The starting design is a nanobody that sits across a mostly helical face of its target, a bacterial HK97 gp10 family phage protein.

Target sequence: MADSFTKFKIRMGLRTEQIKRNAEKAVRRAAVAADTWVVLATPVDTGRARANWLTSIGSIGKETTQDTDGDGTATINASTRKIEQWSLGRGTIYITNSLPYIGLLDKGSSAQRPEGMTAGAIQAAQHQLDNAHLLK

Starting nanobody: EVQLVESGGGVVQPGGSLRLSCAASGSISNALALAWYRQAPGKQRELVALIPGKSISSSADSVKGRFTISRVNAKDTVYLQMNSLRPEDTALYYCYMAWLEGIRHHYYWGQGTLVTVSS

The two are predicted to dock like this:
């Protein structure tokens, strides 16, 4: 007779891998939501500030680019492709903007406060995590 | 695909109010971003308001304190409450939804609803 303890071990292993994969999907989706929000919430003049929302994995990127992105679509798509490469064990996803003036863009505006941009990104990520289904 | 249908536009006097509605044909609960944009004649389309989740929202400087975006997930509907309207707010108003399926972004736009602010 097959050992029921052995069948139990196998079932627990399979559910653990499913939870891990679902958690990875949830984290990626939360990161994409945070990125989407900060890009769209960034004021547009030439679109350079938007284009400088750069994503890195494992280490904080400090680069800037001269690229511009008026509607944010190219920036969001590039970040999403990078985030897709992330999995558990690959370190932290960083979404950064290294332009020296990024913190000043919200001064004098109630809609664009630095606190508002960060808080909104966190809420966007949290919203996706709250809706995640880890046990499917 | 998700379809977005705006309503609630019209002609209103300066200082007046309007509430725009955007009905989605699918669930908005997990949208990456929900927003209202506007485009006045001869101008570029501009972001008016953006909402990422439950309670925090962002509005453009030009409408600060006057426009409020909200969402009712149970109705799959996004709203824009527009108060203290000015002639400069005259524009075609668009609902916008960013959606992620797997790694593919989908960006949905409504056809727009016209708001005219004039005496």
């Amino acid at each position: 007779m097959a050992d029921s303890f052995t069948k139990f071990k196998i079932r627990m292993g399979l559910r653990t891998e499913q939870i891990k994969r679902n958690a990875e999907k949830a984290v990626r989706r939360a990161a994409v939501a945070a990125d989407t929000w900060v890009v769209l919430a960034t004021p547009v003049d030439t679109g350079r500030a938007r284009a400088n929302w750069l994503t890195s994995i494992g280490s904080i990127g400090k680069e800037t680019t001269q690229d511009t992105d008026g509607d944010g679509t190219a920036t969001i798509n590039a970040s999403t492709r990078k985030i897709e490469q992330w999995s558990l064990g690959r370190g932290t996803i960083y979404i950064t903007n290294s332009l020296p003036y990024i913190g000043l863009l919200d001064k004098g505006s109630s809609a664009q406060r630095p606190e508002g941009m960060t808080a909104g990104a966190i809420q966007a990520a949290q919203h996706q995590l709250d809706n995640a289904h880890l046990l499917k | 695909e998700v379809q977005l249908v705006e309503s609630g536009g019209g002609v209103v006097q300066p200082g007046g109010s309007l509430r725009l509605s955007c009905a989605a044909s699918g669930s908005i609960s997990n949208a990456l971003a929900l927003a209202w944009y506007r485009q006045a004649p001869g101008k570029q389309r501009e972001l008016v308001a953006l909402i990422p989740g439950k309670s925090i929202s962002s509005s453009a400087d030009s409408v600060k304190g006057r426009f409020t975006i909200s969402r009712v997930n149970a109705k799959d509907t996004v709203y824009l409450q527009m108060n203290s309207l000015r002639p400069e707010d005259t524009a075609l108003y668009y609902c916008y939804m960013a959606w992620l399926e797997g790694i593919r972004h989908h960006y949905y736009w409504g056809q727009g609803t016209l708001v005219t602010v004039s005496s």

Numbering is sequential along each chain, not by an antibody scheme. The binder's CDR1 loop hydrogen-bonds to target R29, H127, Q128 and N131. CDR2 gathers around target W37, while CDR3 stretches along target T73 to E84. All structures and outcomes here are computed predictions, plausible but untested by experiment. Each mutant is built on the best design so far, called the baseline.

## Mutant 1: L32F+L50I

Problem: What happens when two binder leucines change shape, through L32F+L50I?

Solution: The pair is predicted to be strongly deleterious. L32 in CDR1 originally touches target A33, and L50 in CDR2 rests against target W37, L40 and A41. The mutant cannot be placed reliably. Hydrophobic shape may matter here, but neither mutation can be blamed alone.

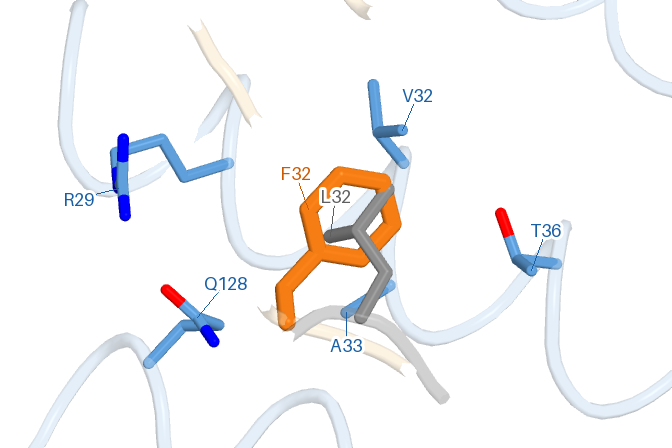
L32F near target V32, A33 and T36, with the old side chain gray, the new one orange and target residues blue. In every panel, a dashed line is a polar contact in that particular model; only those that persist from model to model count as bonds in the text.

## Mutant 2: A98N+H105Y

Problem: How does CDR3 respond to A98N+H105Y?

Solution: A weaker binder is expected. N98 hydrogen-bonds to target T36, which alanine only grazes. Y105 keeps histidine's packing on target I76 and T80, adds V32 and makes a backbone hydrogen bond to E84, but loses the bond to T80. The nanobody also shifts, and binder A31 loses its bond to target Q128. The new contacts apparently fail to repay the disturbance.

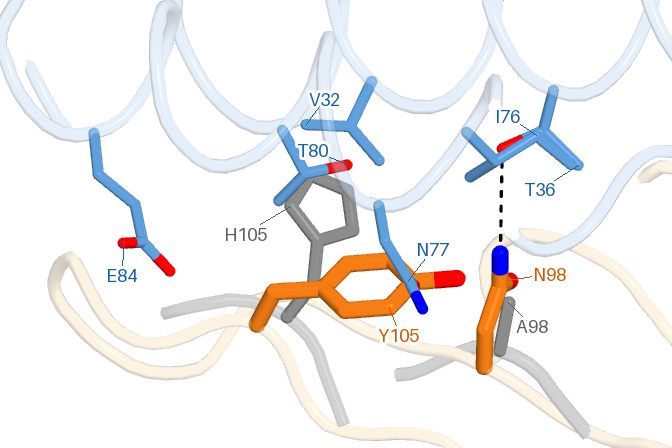
A98N+H105Y near target T36, I76, T80 and E84, with the old binder laid onto the new pose.

## Mutant 3: S55T

Problem: Does the extra methyl group of S55T matter in CDR2?

Solution: It is predicted to be neutral. Serine and threonine both carry a hydroxyl, and both hydrogen-bond to target Q123. A new backbone bond between binder D61 and target A111 brings no clear gain, so the starting design remains the baseline.

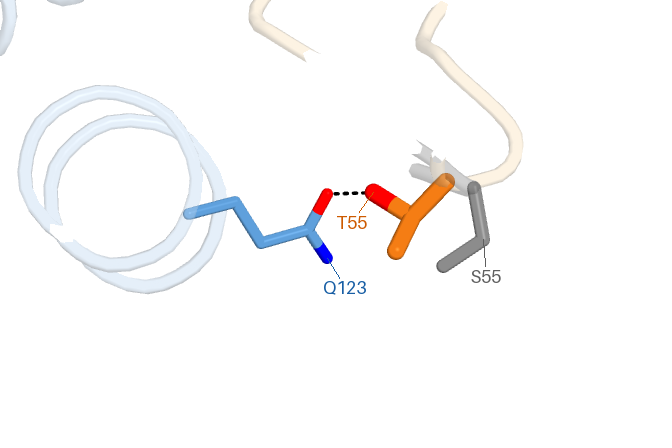
S55T beside target Q123.

## Mutant 4: I56Y+S58R

Problem: What do the larger side chains of I56Y+S58R do for CDR2?

Solution: They are predicted to be beneficial, and both enter the baseline. I56 meets only target Q123. Y56 gives up a backbone bond there but packs against target W37, G120 and Q123, and hydrogen-bonds to the backbone of E115 and G116. R58 retains serine's contact with target W37 and adds a salt bridge to D106. Longer reach plausibly helps, though this mutant cannot divide the credit.

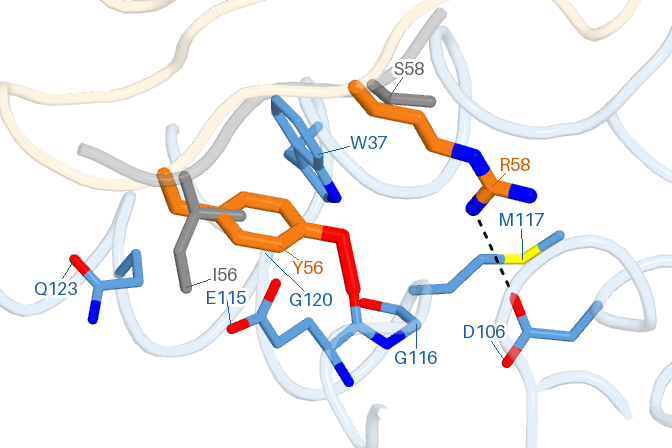
I56Y+S58R among target W37, D106, E115, G116, G120 and Q123.

## Mutant 5: L32V+P52R

Problem: How does L32V+P52R, shrinking a CDR1 residue and enlarging one in CDR2, fare?

Solution: By the model, binding becomes far less likely. In the baseline, L32 meets target A33 and P52 nestles against target W37 and A124. No dependable arrangement emerges for the mutant. Arginine may be too bulky for its spot, or valine too short.

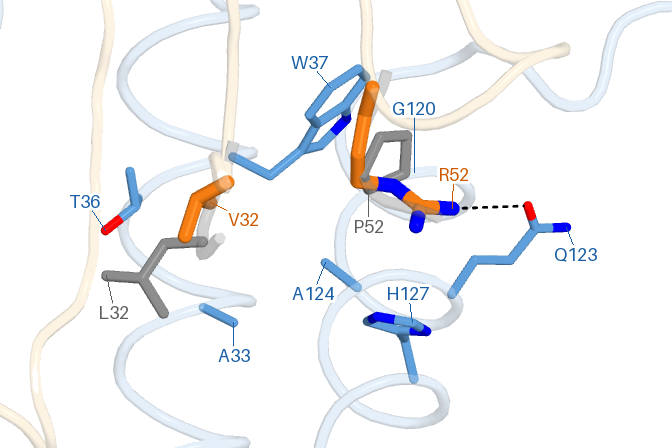
L32V+P52R near target A33, W37 and A124.

## Mutant 6: S29D+P52Q

Problem: What follows from S29D+P52Q, an acid in CDR1 and an amide in CDR2?

Solution: This mutant is expected to bind more weakly. Q52 preserves proline's contacts with target W37 and A124, while D29 keeps the backbone bond to target H127 but drops that to N131. Binder A31, R58 and Y96 also lose their links to target Q128, D106 and L40, respectively, suggesting a disturbance across the interface.

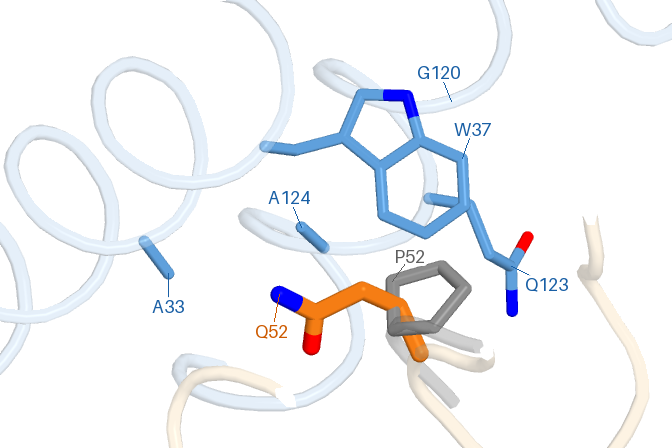
P52Q beside target W37 and A124.

## Mutant 7: N30D+R58G

Problem: What if N30D+R58G adds a negative charge to CDR1 and removes a positive one from CDR2?

Solution: The predicted effect is severely deleterious. Baseline N30 hydrogen-bonds to target R29, Q128 and N131, and R58 engages target W37 and D106. Glycine has no side chain to replace arginine's, but without a trustworthy mutant structure the cause stays uncertain.

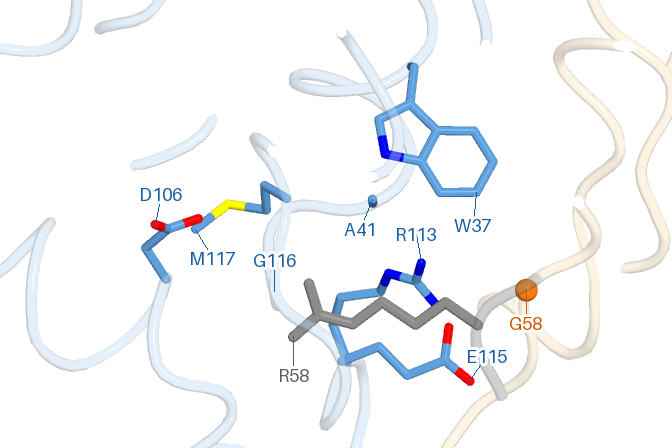
R58G near target W37, A41 and D106.

## Mutant 8: S55H

Problem: Does S55H, putting a ring into CDR2, make a difference?

Solution: Binding is about as likely as before, by the model, and S55 stays. Histidine loses the hydrogen bond to target Q123 and finds no lasting partner. The salt bridge from binder R58 to target D106 also disappears, so neither interaction seems essential.

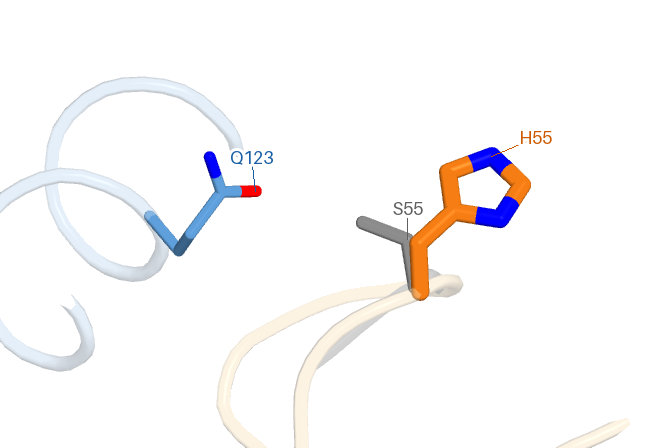
S55H beside target Q123.

## Mutant 9: I103L

Problem: What comes of moving a side-chain branch in CDR3 with I103L?

Solution: A stronger binder is expected, and L103 joins the baseline. Isoleucine touches only target E84, whereas leucine also reaches R28 and T80. Its branch lies farther from the backbone, which may suit the nonpolar portions of these polar residues. Binder L32 also gains contact with target T36 and Q128.

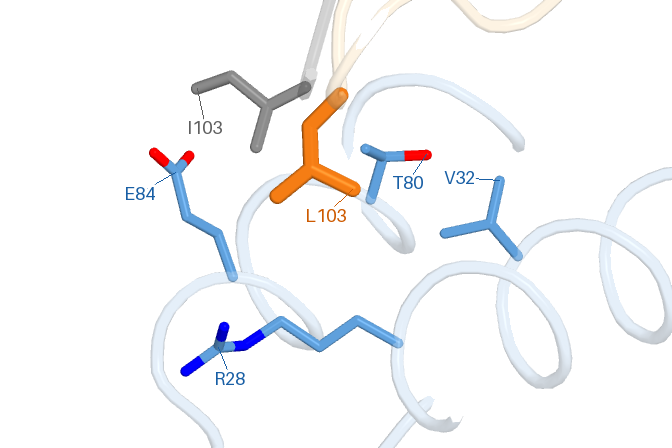
I103L among target R28, T80 and E84.

## Mutant 10: N30Y+L100E

Problem: How does the design take N30Y+L100E, in CDR1 and CDR3?

Solution: It is much less likely to bind, by the model. Baseline N30 bonds to target R29, Q128 and N131, while L100 lies against target R29 and V32 and makes a backbone bond to R29. The mutant has no reliable placement. Tyrosine may crowd its site, or glutamate may be a poor substitute for nonpolar packing, even near an arginine.

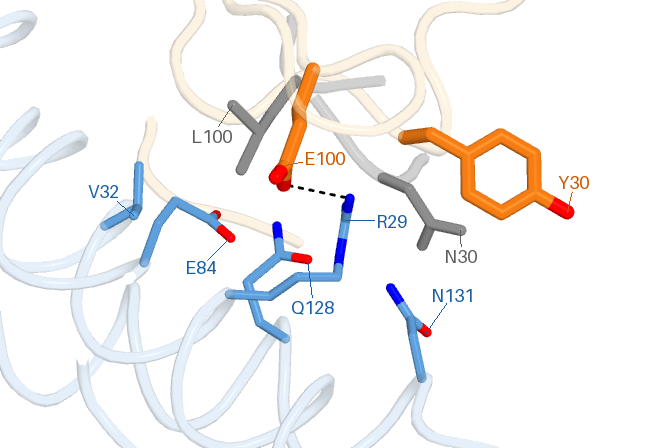
N30Y+L100E near target R29, V32, Q128 and N131.

## Mutant 11: Y56T

Problem: What happens when Y56T keeps a hydroxyl in CDR2 but removes the ring?

Solution: The mutation is predicted to be deleterious. In the current baseline, Y56 covers target W37, E115, G120 and Q123 and bonds to the G116 backbone. Threonine retains only Q123, probably because it is too short to span the site.

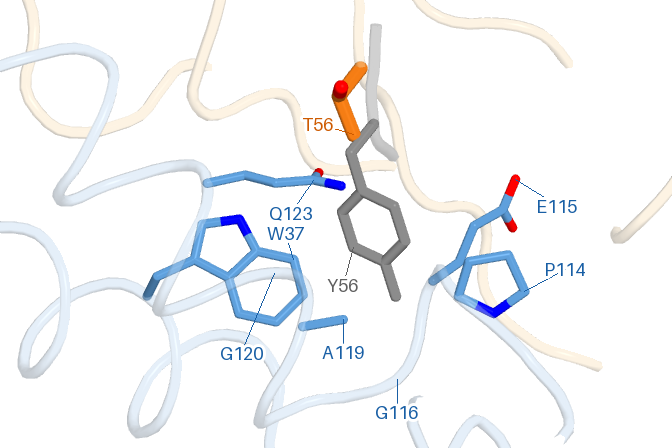
Y56T near target W37, E115, G116, G120 and Q123.

## Mutant 12: Y96F+L100R

Problem: Where does Y96F+L100R, a double change in CDR3, lead?

Solution: Expect a far weaker binder. F96 touches target L40 just as tyrosine does. R100 forms a salt bridge with target E84, but abandons leucine's packing and puts positive charge near target R29. Binder L103 also loses target R28 and T80. Repulsion and lost packing are plausible causes, although Y96F is not tested separately.

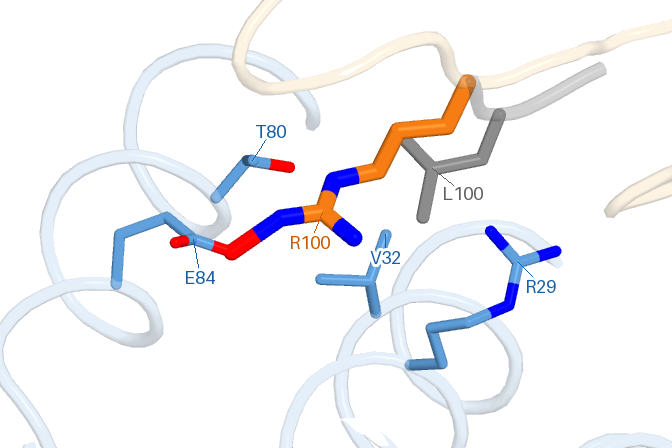
L100R among target R29, V32 and E84.

## Mutant 13: Y56P

Problem: How does CDR2 handle a different kind of ring, with Y56P?

Solution: Predicted binding is much weaker. Proline merely brushes target Q123, giving up tyrosine's broad contact. Binder N30 and A31 lose their backbone bonds to the target, while S55 and G102 gain contacts. Proline's constrained backbone may compound the loss of the aromatic ring.

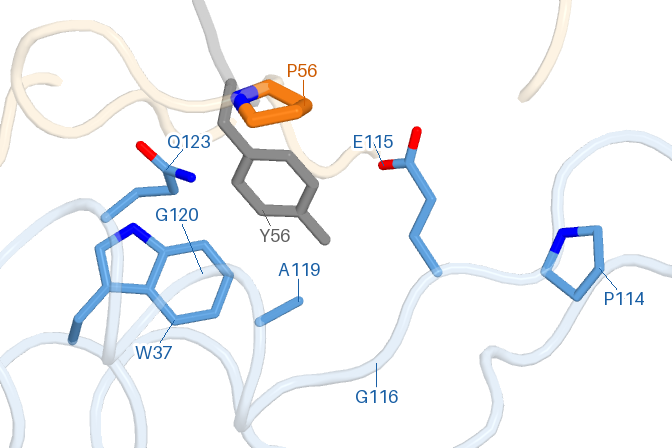
Y56P near target W37, G116, G120 and Q123.

## Mutant 14: Y96V+H105Y

Problem: What results when Y96V+H105Y removes one CDR3 tyrosine and introduces another?

Solution: The combination is predicted to be highly deleterious. V96 loses contact with target L40. Y105 again adds target V32 to the packing on I76 and T80, and again lacks the hydrogen bond to T80. That bond may matter, but H105Y never appears alone.

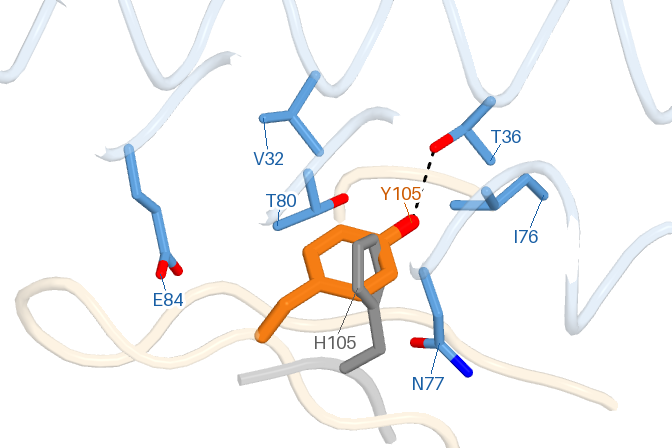
H105Y beside target V32, I76 and T80.

## Mutant 15: G53A+Y56M

Problem: What is the effect of G53A+Y56M in CDR2?

Solution: The model makes this mutant less likely to bind. A53 rests against target H127, which glycine hardly reaches, but M56 offers only a backbone bond to target Q123. Binder N30 also loses contacts. Flexible methionine seems a poor replacement for tyrosine's flat ring and hydroxyl.

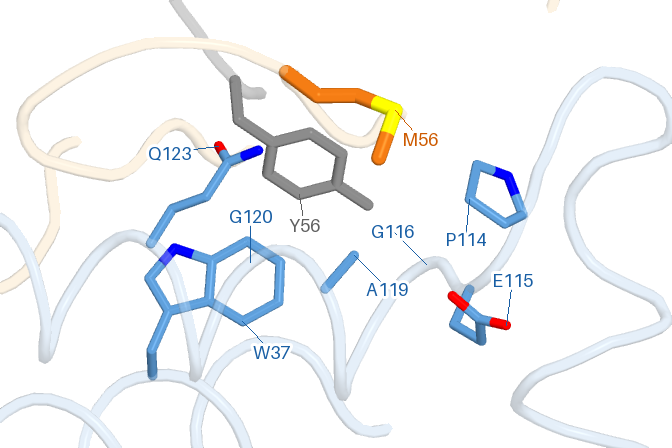
Y56M near target W37, G116, G120 and Q123.

## Mutant 16: P52N+S59I

Problem: How does P52N+S59I play out in CDR2?

Solution: It is predicted to be beneficial, and both mutations are kept. N52 loses proline's contact with target A124 but stays against W37 and hydrogen-bonds to the G120 backbone. Binder K54 now lies along target Q123, Q126 and H127, although binder N30 and A31 lose their backbone bonds to target Q128. Neither S59 nor I59 steadily touches the target. The contacts point to asparagine's compact amide, but an indirect contribution from S59I remains possible.

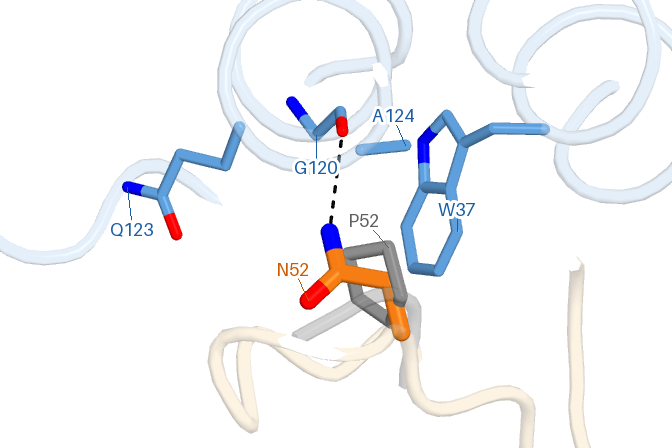
P52N among target W37, G120, Q123 and A124.

## The resulting design

Mutant 16 is the best overall, carrying P52N+I56Y+S58R+S59I+I103L. It is expected to be a far stronger binder than the starting design, and its interface is modelled with confidence.

Final nanobody: EVQLVESGGGVVQPGGSLRLSCAASGSISNALALAWYRQAPGKQRELVALINGKSYSRIADSVKGRFTISRVNAKDTVYLQMNSLRPEDTALYYCYMAWLEGLRHHYYWGQGTLVTVSS

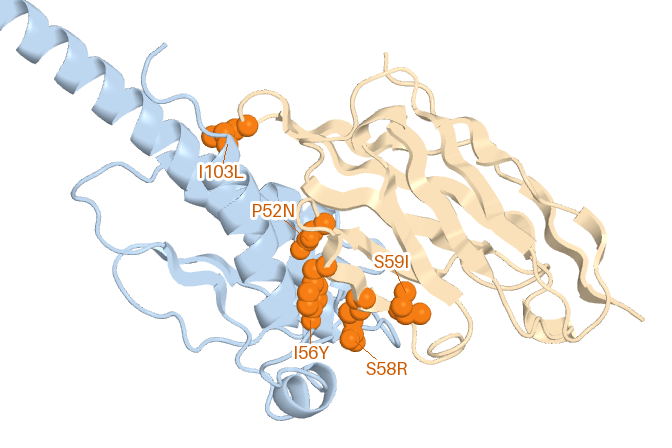
The final complex, with the target pale blue, the binder pale orange and side chains that differ from the start as orange spheres.

## What this target wants

The predictions favor a CDR2 that surrounds target W37 and bonds to nearby backbone. Tyrosine at binder position 56 has the clearest support, since threonine and proline each weaken predicted binding on their own. The favored design surrounds it with L50, a compact N52 and R58, which ends up against target W37 and A41 without the D106 salt bridge. Binder position 55 tolerates serine, threonine or histidine.

In CDR3, the predictions favor leucine at 103, against target R28, T80 and E84. Evidence from paired mutations also suggests keeping binder L32, Y96 and L100 for packing, and N30 and H105 for hydrogen bonds.

The model argues against removing the aromatic ring at binder position 56 and, less certainly, against long side chains at 52 or either charge at 100. Added contacts look useful mainly when the surrounding packing survives.